The surface that this binder covered on bacterial cyclic pyranopterin monophosphate synthase consisted of one face of a helix, a neighbouring strand and adjoining loops. Valine and isoleucine side chains gave the helix a nonpolar patch, with charged and polar residues around it. The binder was an 85-residue helical minibinder.

Target sequence: MVQSKEFTHLNTQGEVHMVDISEKNDTERTALAYGEIHMLEATAEAIQTQMIKKGEVLQVARVAGITAAKRTFEWIPLCHLVALTKCEIQFDWRNQTCLEVRCFTKTVGSTGVEMEALTGVQAALLTIYDMCKAIDRGMTMTNIGLLEKNGGRSGHFIRSSIKSKESDE

Starting binder: SYDHKNLDVEELAIGFEGMFAEMGLEPHDFDYLTEEDIKAASKSLLDNLSDEELRSLAEDGKKAGYSQEVYDITVEFAKEYRAEQ

Backbone model:
């Protein structure tokens, strides 16, 4: 374990002092991720008219995304367990054949939550694919990325092609 | 596939809460889910779990501390499921 970076701070007495990372970094952390799934027009109609036999596609995908986001540490080896206080998934039809998924994550803690947001998006997209693949194996999942990240030492990130509304208006 | 005819409505509902606990859902996660989301998730898992597996998860459901509202939704779904059999 390398701890030298944590021992470089000095207190007001000029002494080398180990920074308690847990106390210093326990702040509100948020992230917003997005992604798209592209499909045939008939597939999009089947989702919207509830004609998919496996069930309600978007509702199942939302739950799958939330549960996967909470389990990010199980399959992303360098991610730590993060206790999410909020995980919200939203769907938006960008056109007749493109469905956008967004995942917003929030915690109070020492670690950012962008990986959890990205995992939530990807699990939701995979669930949509799985439920609809019998009628559309050609679906593609594209444009998966981070839209916004707030909190922590790295500060704010806002994707340059998309500006989010200011959170405190 | 399973029809769960040997479980009453209460046993089904508690079993579904156990499934949610096994999935890692915490009480506050349900603040961001609709009744339809909860019912859809319950339905999607129903055919993949035996009566014995649902019963074995019941203790996890009890420990999760889900609200009465969540329990009532799972009871309503269990009743709807029975009516369709």
């Amino acid at each position: 374990m390398v701890q030298s970076k944590e021992f470089t701070h000095l207190n007001t007495q000029g002494e080398v002092h180990m920074v308690d990372i847990s106390e210093k970094n326990d702040t509100e952390r948020t992230a917003l991720a997005y992604g798209e799934i592209h499909m045939l027009e008939a597939t999009a109609e089947a989702i919207q008219t509830q004609m998919i036999k496996k069930g309600e596609v978007l509702q199942v995908a939302r739950v799958a995304g939330i549960t996967a986001a909470k389990r990010t540490f199980e399959w992303i080896p360098l991610c730590h367990l993060v206790a999410l206080t909020k995980c919200e998934i939203q769907f938006d039809w960008r056109n007749q054949t493109c469905l956008e998924v967004r995942c917003f994550t929030k915690t109070v803690g020492s670690t950012g939550v962008e990986m959890e947001a990205l995992t939530g998006v990807q699990a939701a997209l995979l669930t949509i694919y799985d439920m609809c693949k019998a009628i559309d194996r050609g679906m593609t999942m594209t444009n998966i990325g981070l839209l916004e990240k707030n909190g922590g030492r790295s500060g704010h990130f806002i994707r340059s092609s998309i500006k989010s509304k200011e959170s405190d208006e | 596939s399973y029809d769960h005819k040997n479980l009453d409505v209460e046993e089904l509902a508690i079993g579904f809460e156990g499934m949610f606990a096994e999935m890692g859902l915490e009480p506050h996660d349900f603040d961001y889910l609709t009744e339809e989301d909860i019912k859809a998730a319950s339905k999607s898992l129903l055919d993949n779990l035996s009566d014995e597996e649902l019963r074995s998860l019941a203790e996890d459901g009890k420990k999760a501390g889900y609200s009465q509202e969540v329990y009532d939704i799972t009871v309503e779904f269990a009743k709807e499921y029975r009516a369709e059999q």

At the start, the binder's M23 and L25 rested on target T67, while its E26 and D29 formed salt bridges with target K70. Binder H28 and Y32 lay along the strand, binder L33 covered the nonpolar patch, and binder D37 paired with target R62.

All structures and effects on binding described here were computed, and none was measured. Each round mutated the reference, meaning the best binder up to that point.

Round 1 introduced D29G, and binding was predicted to weaken. In the binder's second helix, D29 had leaned on target I66 and K70 and paired with the lysine's charge. The variant could not be placed reliably on the target. Glycine has no side chain to make these contacts and also tends to loosen helices, so either effect may have contributed.

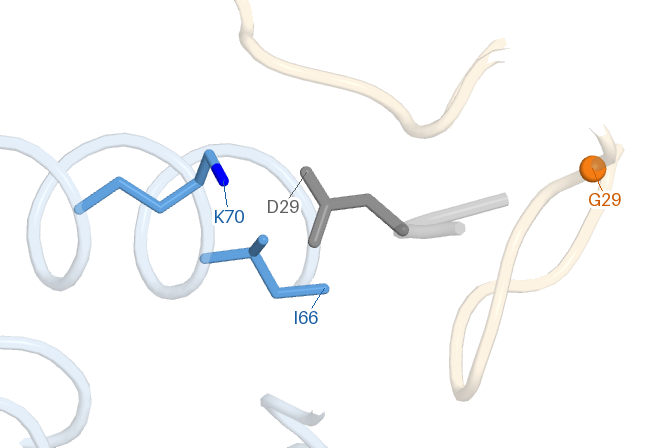
D29G is overlaid on the earlier pose near target I66 and K70, with the old side chain gray, the new residue orange and target residues blue. In every panel, a dashed line is a polar contact in that particular model; the text counts only contacts that most of the models share.

In round 2, the M19Q variant was a far stronger predicted binder than the reference. Neither methionine nor glutamine at this first-helix position touched the target consistently, and binder S44 lost its contact with target V60. The contacts therefore did not explain the gain, although a more polar side chain might have changed how the helix settled within the binder. M19Q was carried forward.

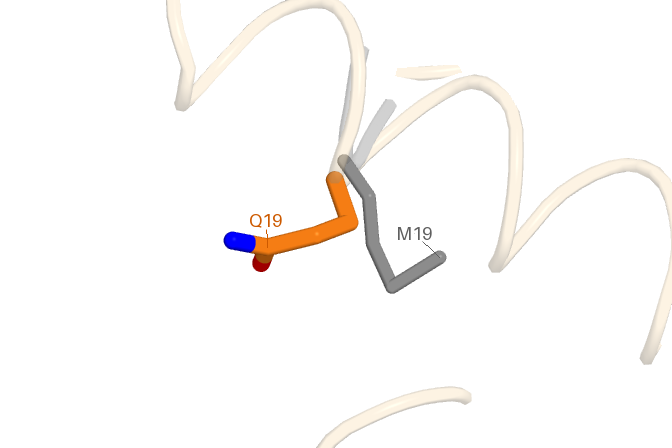
M19Q is shown with no target residue close enough to draw.

Round 3 set S44Y against the new reference, and the two were about equivalent in predicted binding. In the third helix, tyrosine reached target V60, which the serine no longer touched steadily. An aromatic ring is a reasonable partner for valine, but this contact apparently added little, and serine stayed.

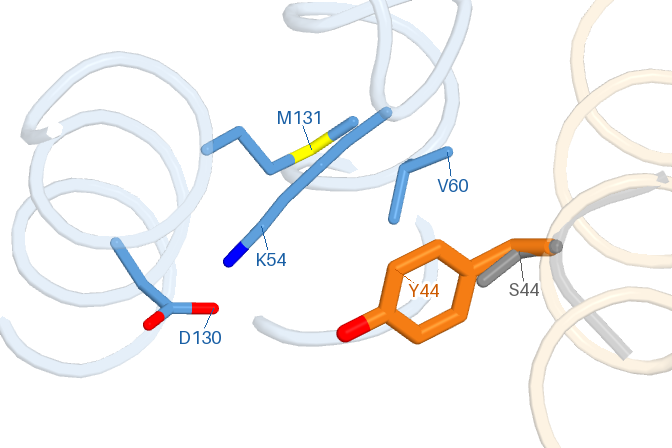
S44Y is shown with target K54, V60, D130 and M131.

The verdict on E36R in round 4 was improved predicted binding. The glutamate, in the third helix, had only grazed target Q59. Arginine lay against target E56 and Q59 and formed a salt bridge with E56, while binder D37 gained packing against target R62. Reversing the charge probably suited this acidic spot, and arginine's length offered surface for packing as well. E36R joined the reference.

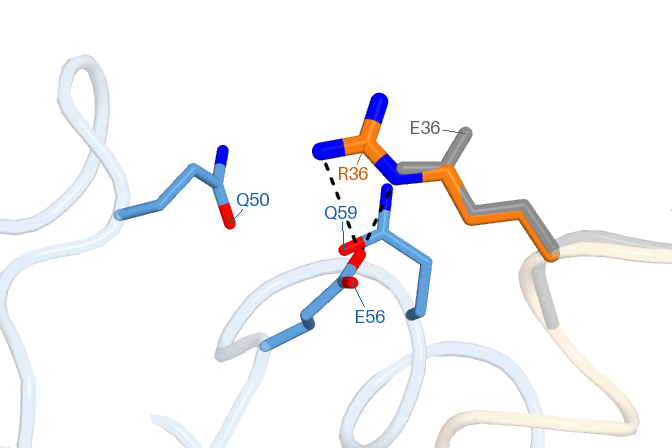
E36R is shown with target Q50, E56 and Q59.

Round 5 tried S44Y on this updated background, where it was computed to be roughly neutral for affinity. Tyrosine again met target V60 where serine had no lasting contact, a reminder that an added contact need not improve a design. It was not kept.

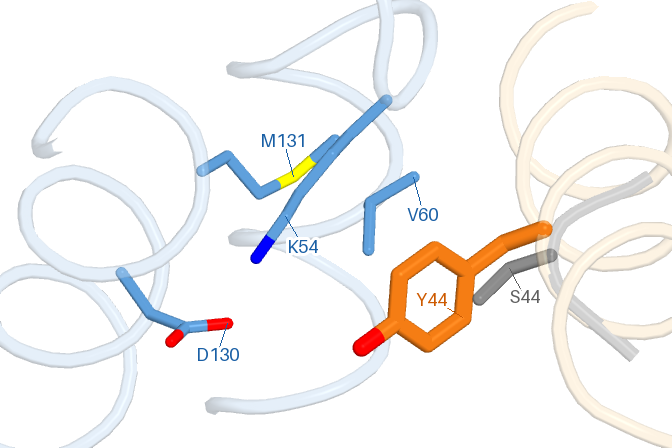
S44Y is shown again among target K54, V60, D130 and M131.

After E26R in round 6, predicted affinity was far lower. Binder E26, in the loop after the first helix, had formed a salt bridge with target K70, and the variant had no dependable bound arrangement. This reversal put a positive residue near the target's K70 and R71, plausibly turning attraction into repulsion.

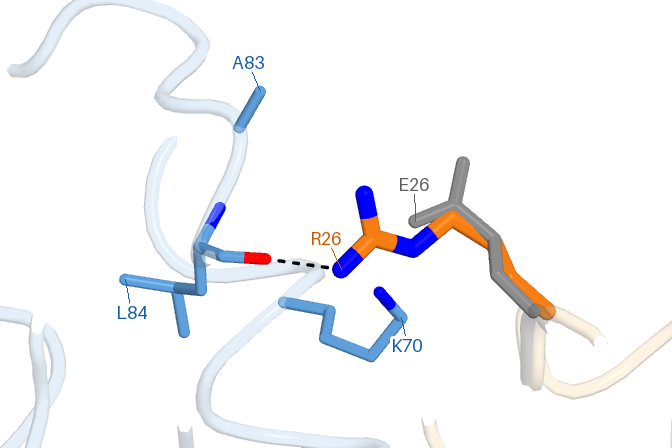
E26R is shown with target K70, A83 and L84.

When E26T, H28S and Y32S were introduced together in round 7, binding was predicted to weaken greatly. Threonine traded the salt bridge with target K70 for a hydrogen bond to target R71. In the second helix, H28 had hydrogen-bonded to the backbone of target L84 and rested on T85, whereas serine only brushed target K70. Binder Y32 had covered target K86, C87 and E88, and its replacement held no steady contact. Binder M23, R36 and D37 also lost contacts. Smaller side chains probably released the strand, but this round could not apportion the blame.

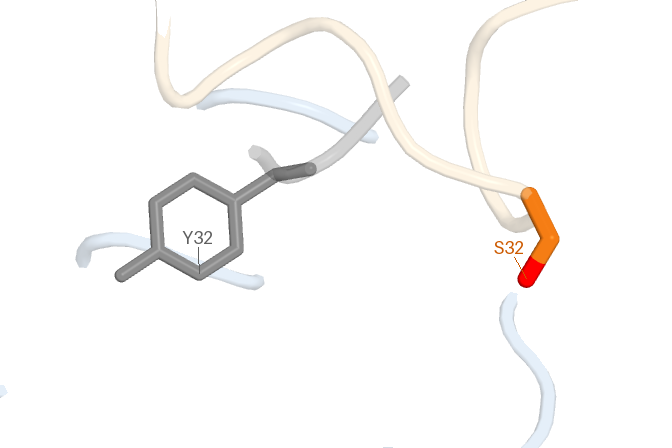
Y32S is shown with the old binder laid onto the new pose and no target residue within drawing range.

The H28E variant of round 8 was a far weaker predicted binder than the reference. Glutamate kept neither the hydrogen bond to the target's L84 backbone nor the packing on T85. Histidine offers a flat ring and can donate a hydrogen bond, and a charged glutamate does neither, which may explain the loss.

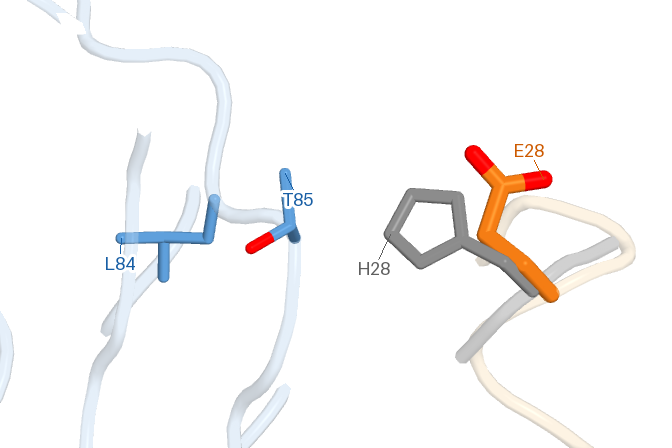
H28E is shown beside target L84 and T85.

Round 9 compared H28Y, Y32S and R36K together with the reference, and predicted binding was far weaker. Tyrosine kept the bond to the target's L84 backbone, added one to K70 and lay along L84, T85 and K86. Serine bonded to the target's C87 backbone and touched E88, while lysine retained the salt bridge to target E56 and packing on Q59. Elsewhere, however, binder E26 lost its salt bridge to target K70, and binder D29 and D37 stopped packing on target K70 and R62, respectively. The new contacts may have come at the expense of more valuable ones.

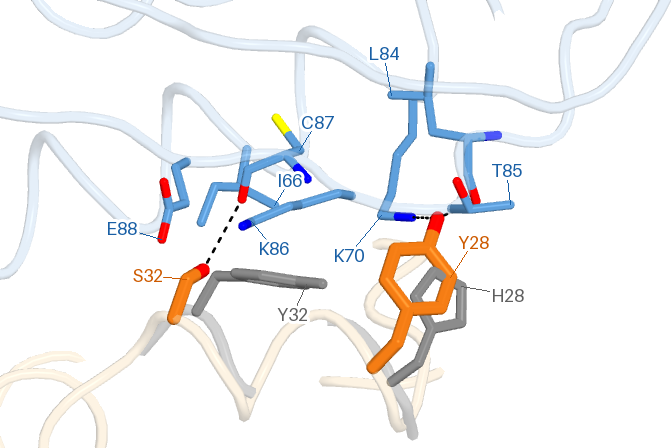
H28Y and Y32S are shown with target I66, K70 and L84 through E88.

For H28K in round 10, the verdict was sharply reduced predicted binding. Lysine merely skimmed target L84 and T85, and binder Y32 lost contact with target C87. Lysine can donate hydrogen bonds, but its flexible chain did not reproduce the histidine's. With both charges faring poorly here, shape and bonding geometry seemed the likelier requirements.

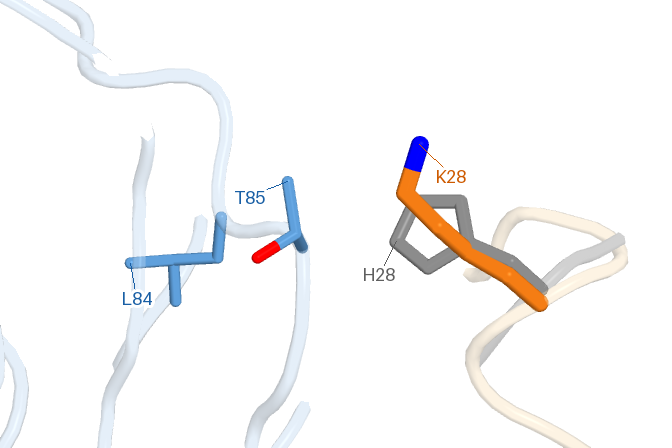
H28K is shown beside target L84 and T85.

Round 11 combined M23L, E26T and R36E, a set computed to be strongly affinity-reducing. Binder M23 had rested on target T67 and made a backbone hydrogen bond to R71, while binder E26 and R36 had paired with target K70 and E56. The variant's placement was too uncertain to read new contacts. Removing salt bridges at both ends of the site was a plausible cause, though no mutation was isolated.

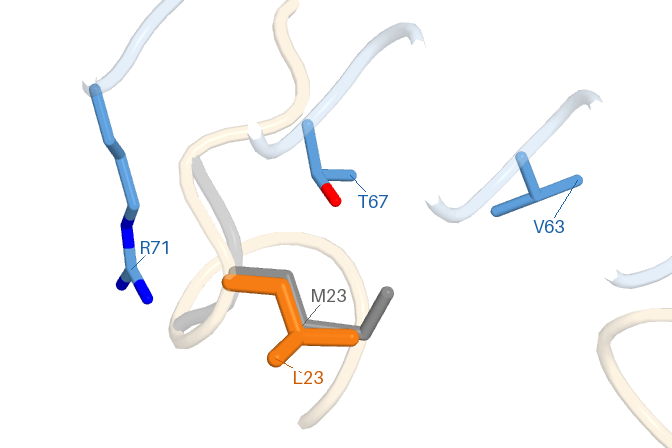
M23L is overlaid on the earlier pose near target V63, T67 and R71.

After M23D in round 12, the expected affinity was much lower. Aspartate, at the end of the first helix, still touched target T67, but the backbone hydrogen bond to target R71 was gone. A short, charged side chain is costly to shield from water, and it probably substituted poorly for methionine's long nonpolar one.

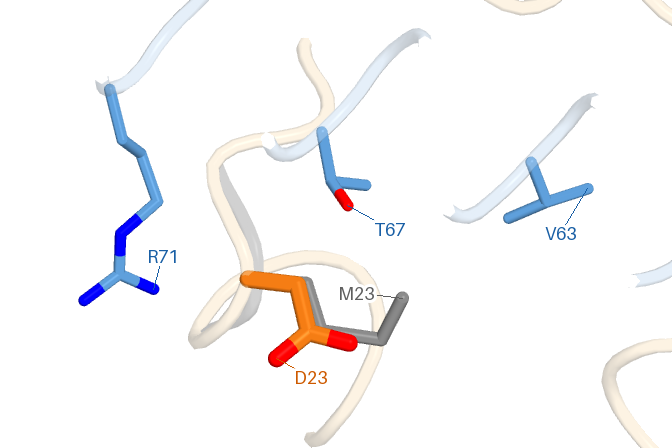
M23D is shown with target V63, T67 and R71.

With H28S introduced alone in round 13, binding was predicted to fall steeply. Serine lost the histidine's hold on target L84 and T85. Binder Y32 also slipped off target C87 and E88, and binder D29 off target I66, suggesting that histidine helped seat the whole second helix. This mutation was thus enough for a large loss without its two companions from round 7.

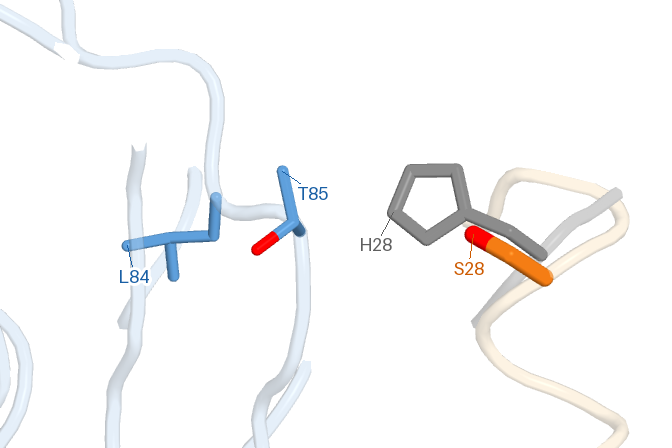
H28S is shown beside target L84 and T85.

The R82L variant of round 14 was little different from the reference in predicted binding. Neither residue at this fifth-helix position engaged the target steadily, which probably explained why removing the charge mattered so little. Arginine stayed.

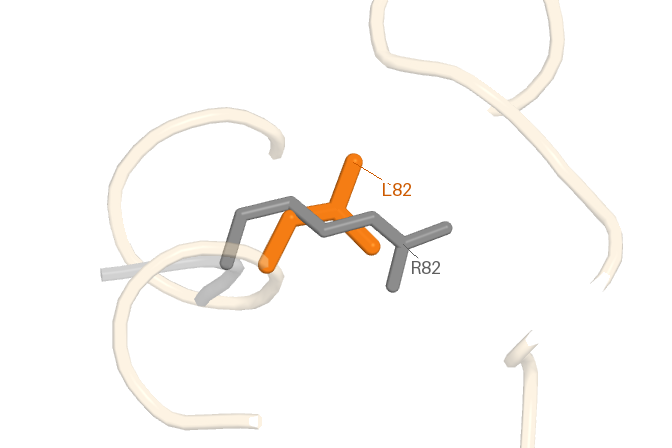
R82L is shown with no target residue near enough to draw.

Round 15 weighed E52D against the reference, and predicted binding was about equivalent. The mutation shortened a fourth-helix side chain while preserving its charge, and neither version had a lasting target contact. The reference was unchanged.

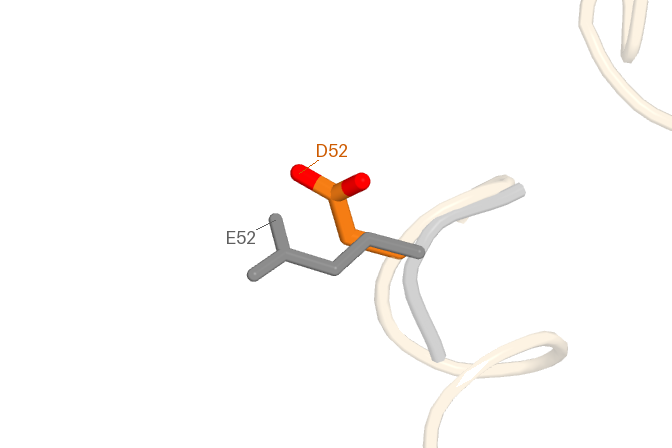
E52D is shown with no target residue within drawing range.

The verdict on F16V, E17M and F77A in round 16 was improved predicted binding, and all three were carried forward. Positions 16 and 17 lay in the binder's first helix and 77 in its fifth, none with a steady target contact before or after. Binder M23 lost its backbone bond to target R71, binder D29 its packing on target I66, and binder Y32 its contact with target E88, so the contacts did not account for the gain. Removing two bulky rings may have repacked the binder, but no single mutation could be credited.

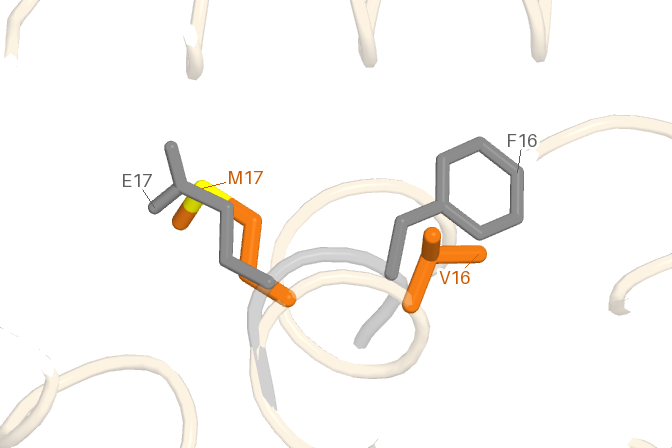
F16V and E17M are shown with no target residue close enough to draw.

In round 17, L33Y was computed to be strongly affinity-reducing. From the loop before the third helix, leucine had nestled against target R62, V63 and I66. With tyrosine, no trustworthy complex emerged. Its larger, rigid ring and polar hydroxyl probably fitted poorly on a patch that suited a branched aliphatic side chain.

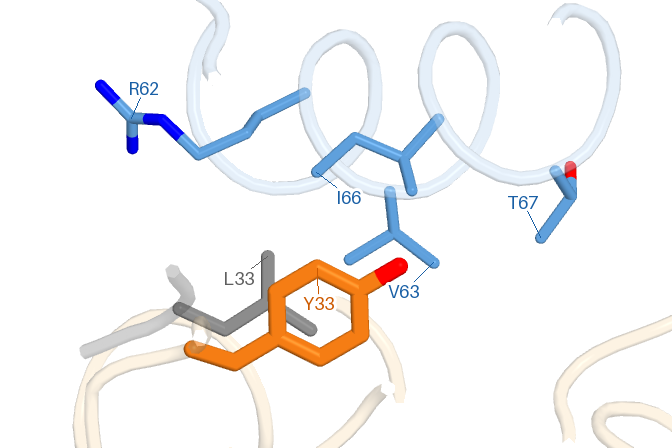
L33Y is shown with target R62, V63, I66 and T67.

After Y32E, R36K and E76S in round 18, predicted affinity was lower. Glutamate at binder position 32 still touched target K86, but it lost C87 and sat near the like charge of target E88. Lysine kept contact with target Q59 but lost the arginine's packing and salt bridge with E56. Binder position 76, in the fifth helix, had no steady contact either way. Repulsion and the missing salt bridge were both plausible causes, and the set was dropped.

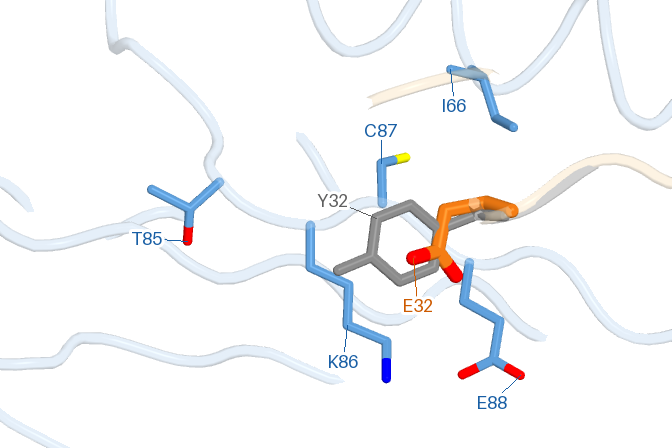
Y32E is shown with target I66, T85, K86, C87 and E88.

The best design overall was the reference from round 16, carrying F16V, E17M, M19Q, E36R and F77A. It was predicted to bind far better than the start, and its interface was modelled with confidence.

Final binder: SYDHKNLDVEELAIGVMGQFAEMGLEPHDFDYLTERDIKAASKSLLDNLSDEELRSLAEDGKKAGYSQEVYDITVEAAKEYRAEQ

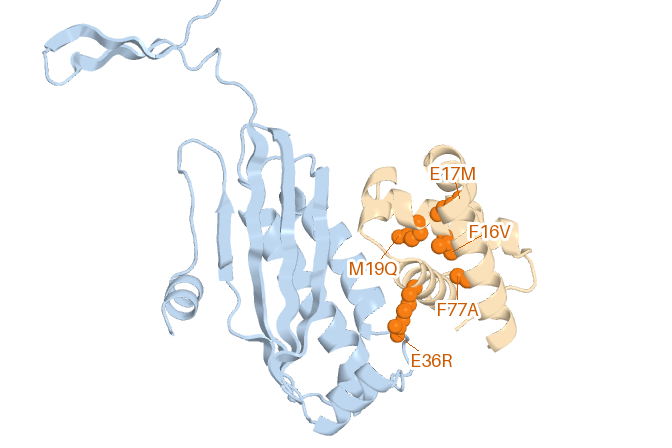
The whole final complex is shown with the target pale blue, the binder pale orange and side chains that differ from the start as orange spheres.

Taken together, the predictions favored a nonpolar centre flanked by complementary charges. At the centre, binder L33 fitted against target R62, V63 and I66, binder M23 and L25 covered target T67, and the binder's small A40 and A41 met target Q59 and V63. On one side, the binder's acidic E26 and D29 paired with target K70. On the other, binder D37 paired with target R62, and arginine at binder position 36 reached target E56. Along the strand, the predictions favored rings, with binder H28 on target T85 and binder Y32 on target K86 and C87, although Y32 was only ever changed in combination. They also favored Q19 and the V16, M17 and A77 set within the binder, for reasons the contacts left open.

The changes to avoid, by these predictions, were aspartate at binder position 23, arginine at 26, glycine at 29, tyrosine at 33 and any of the tested replacements for histidine at 28. Adding a contact with target V60 brought no clear predicted benefit, and extra contacts along the strand did not rescue a variant that had lost part of its hold on target K70.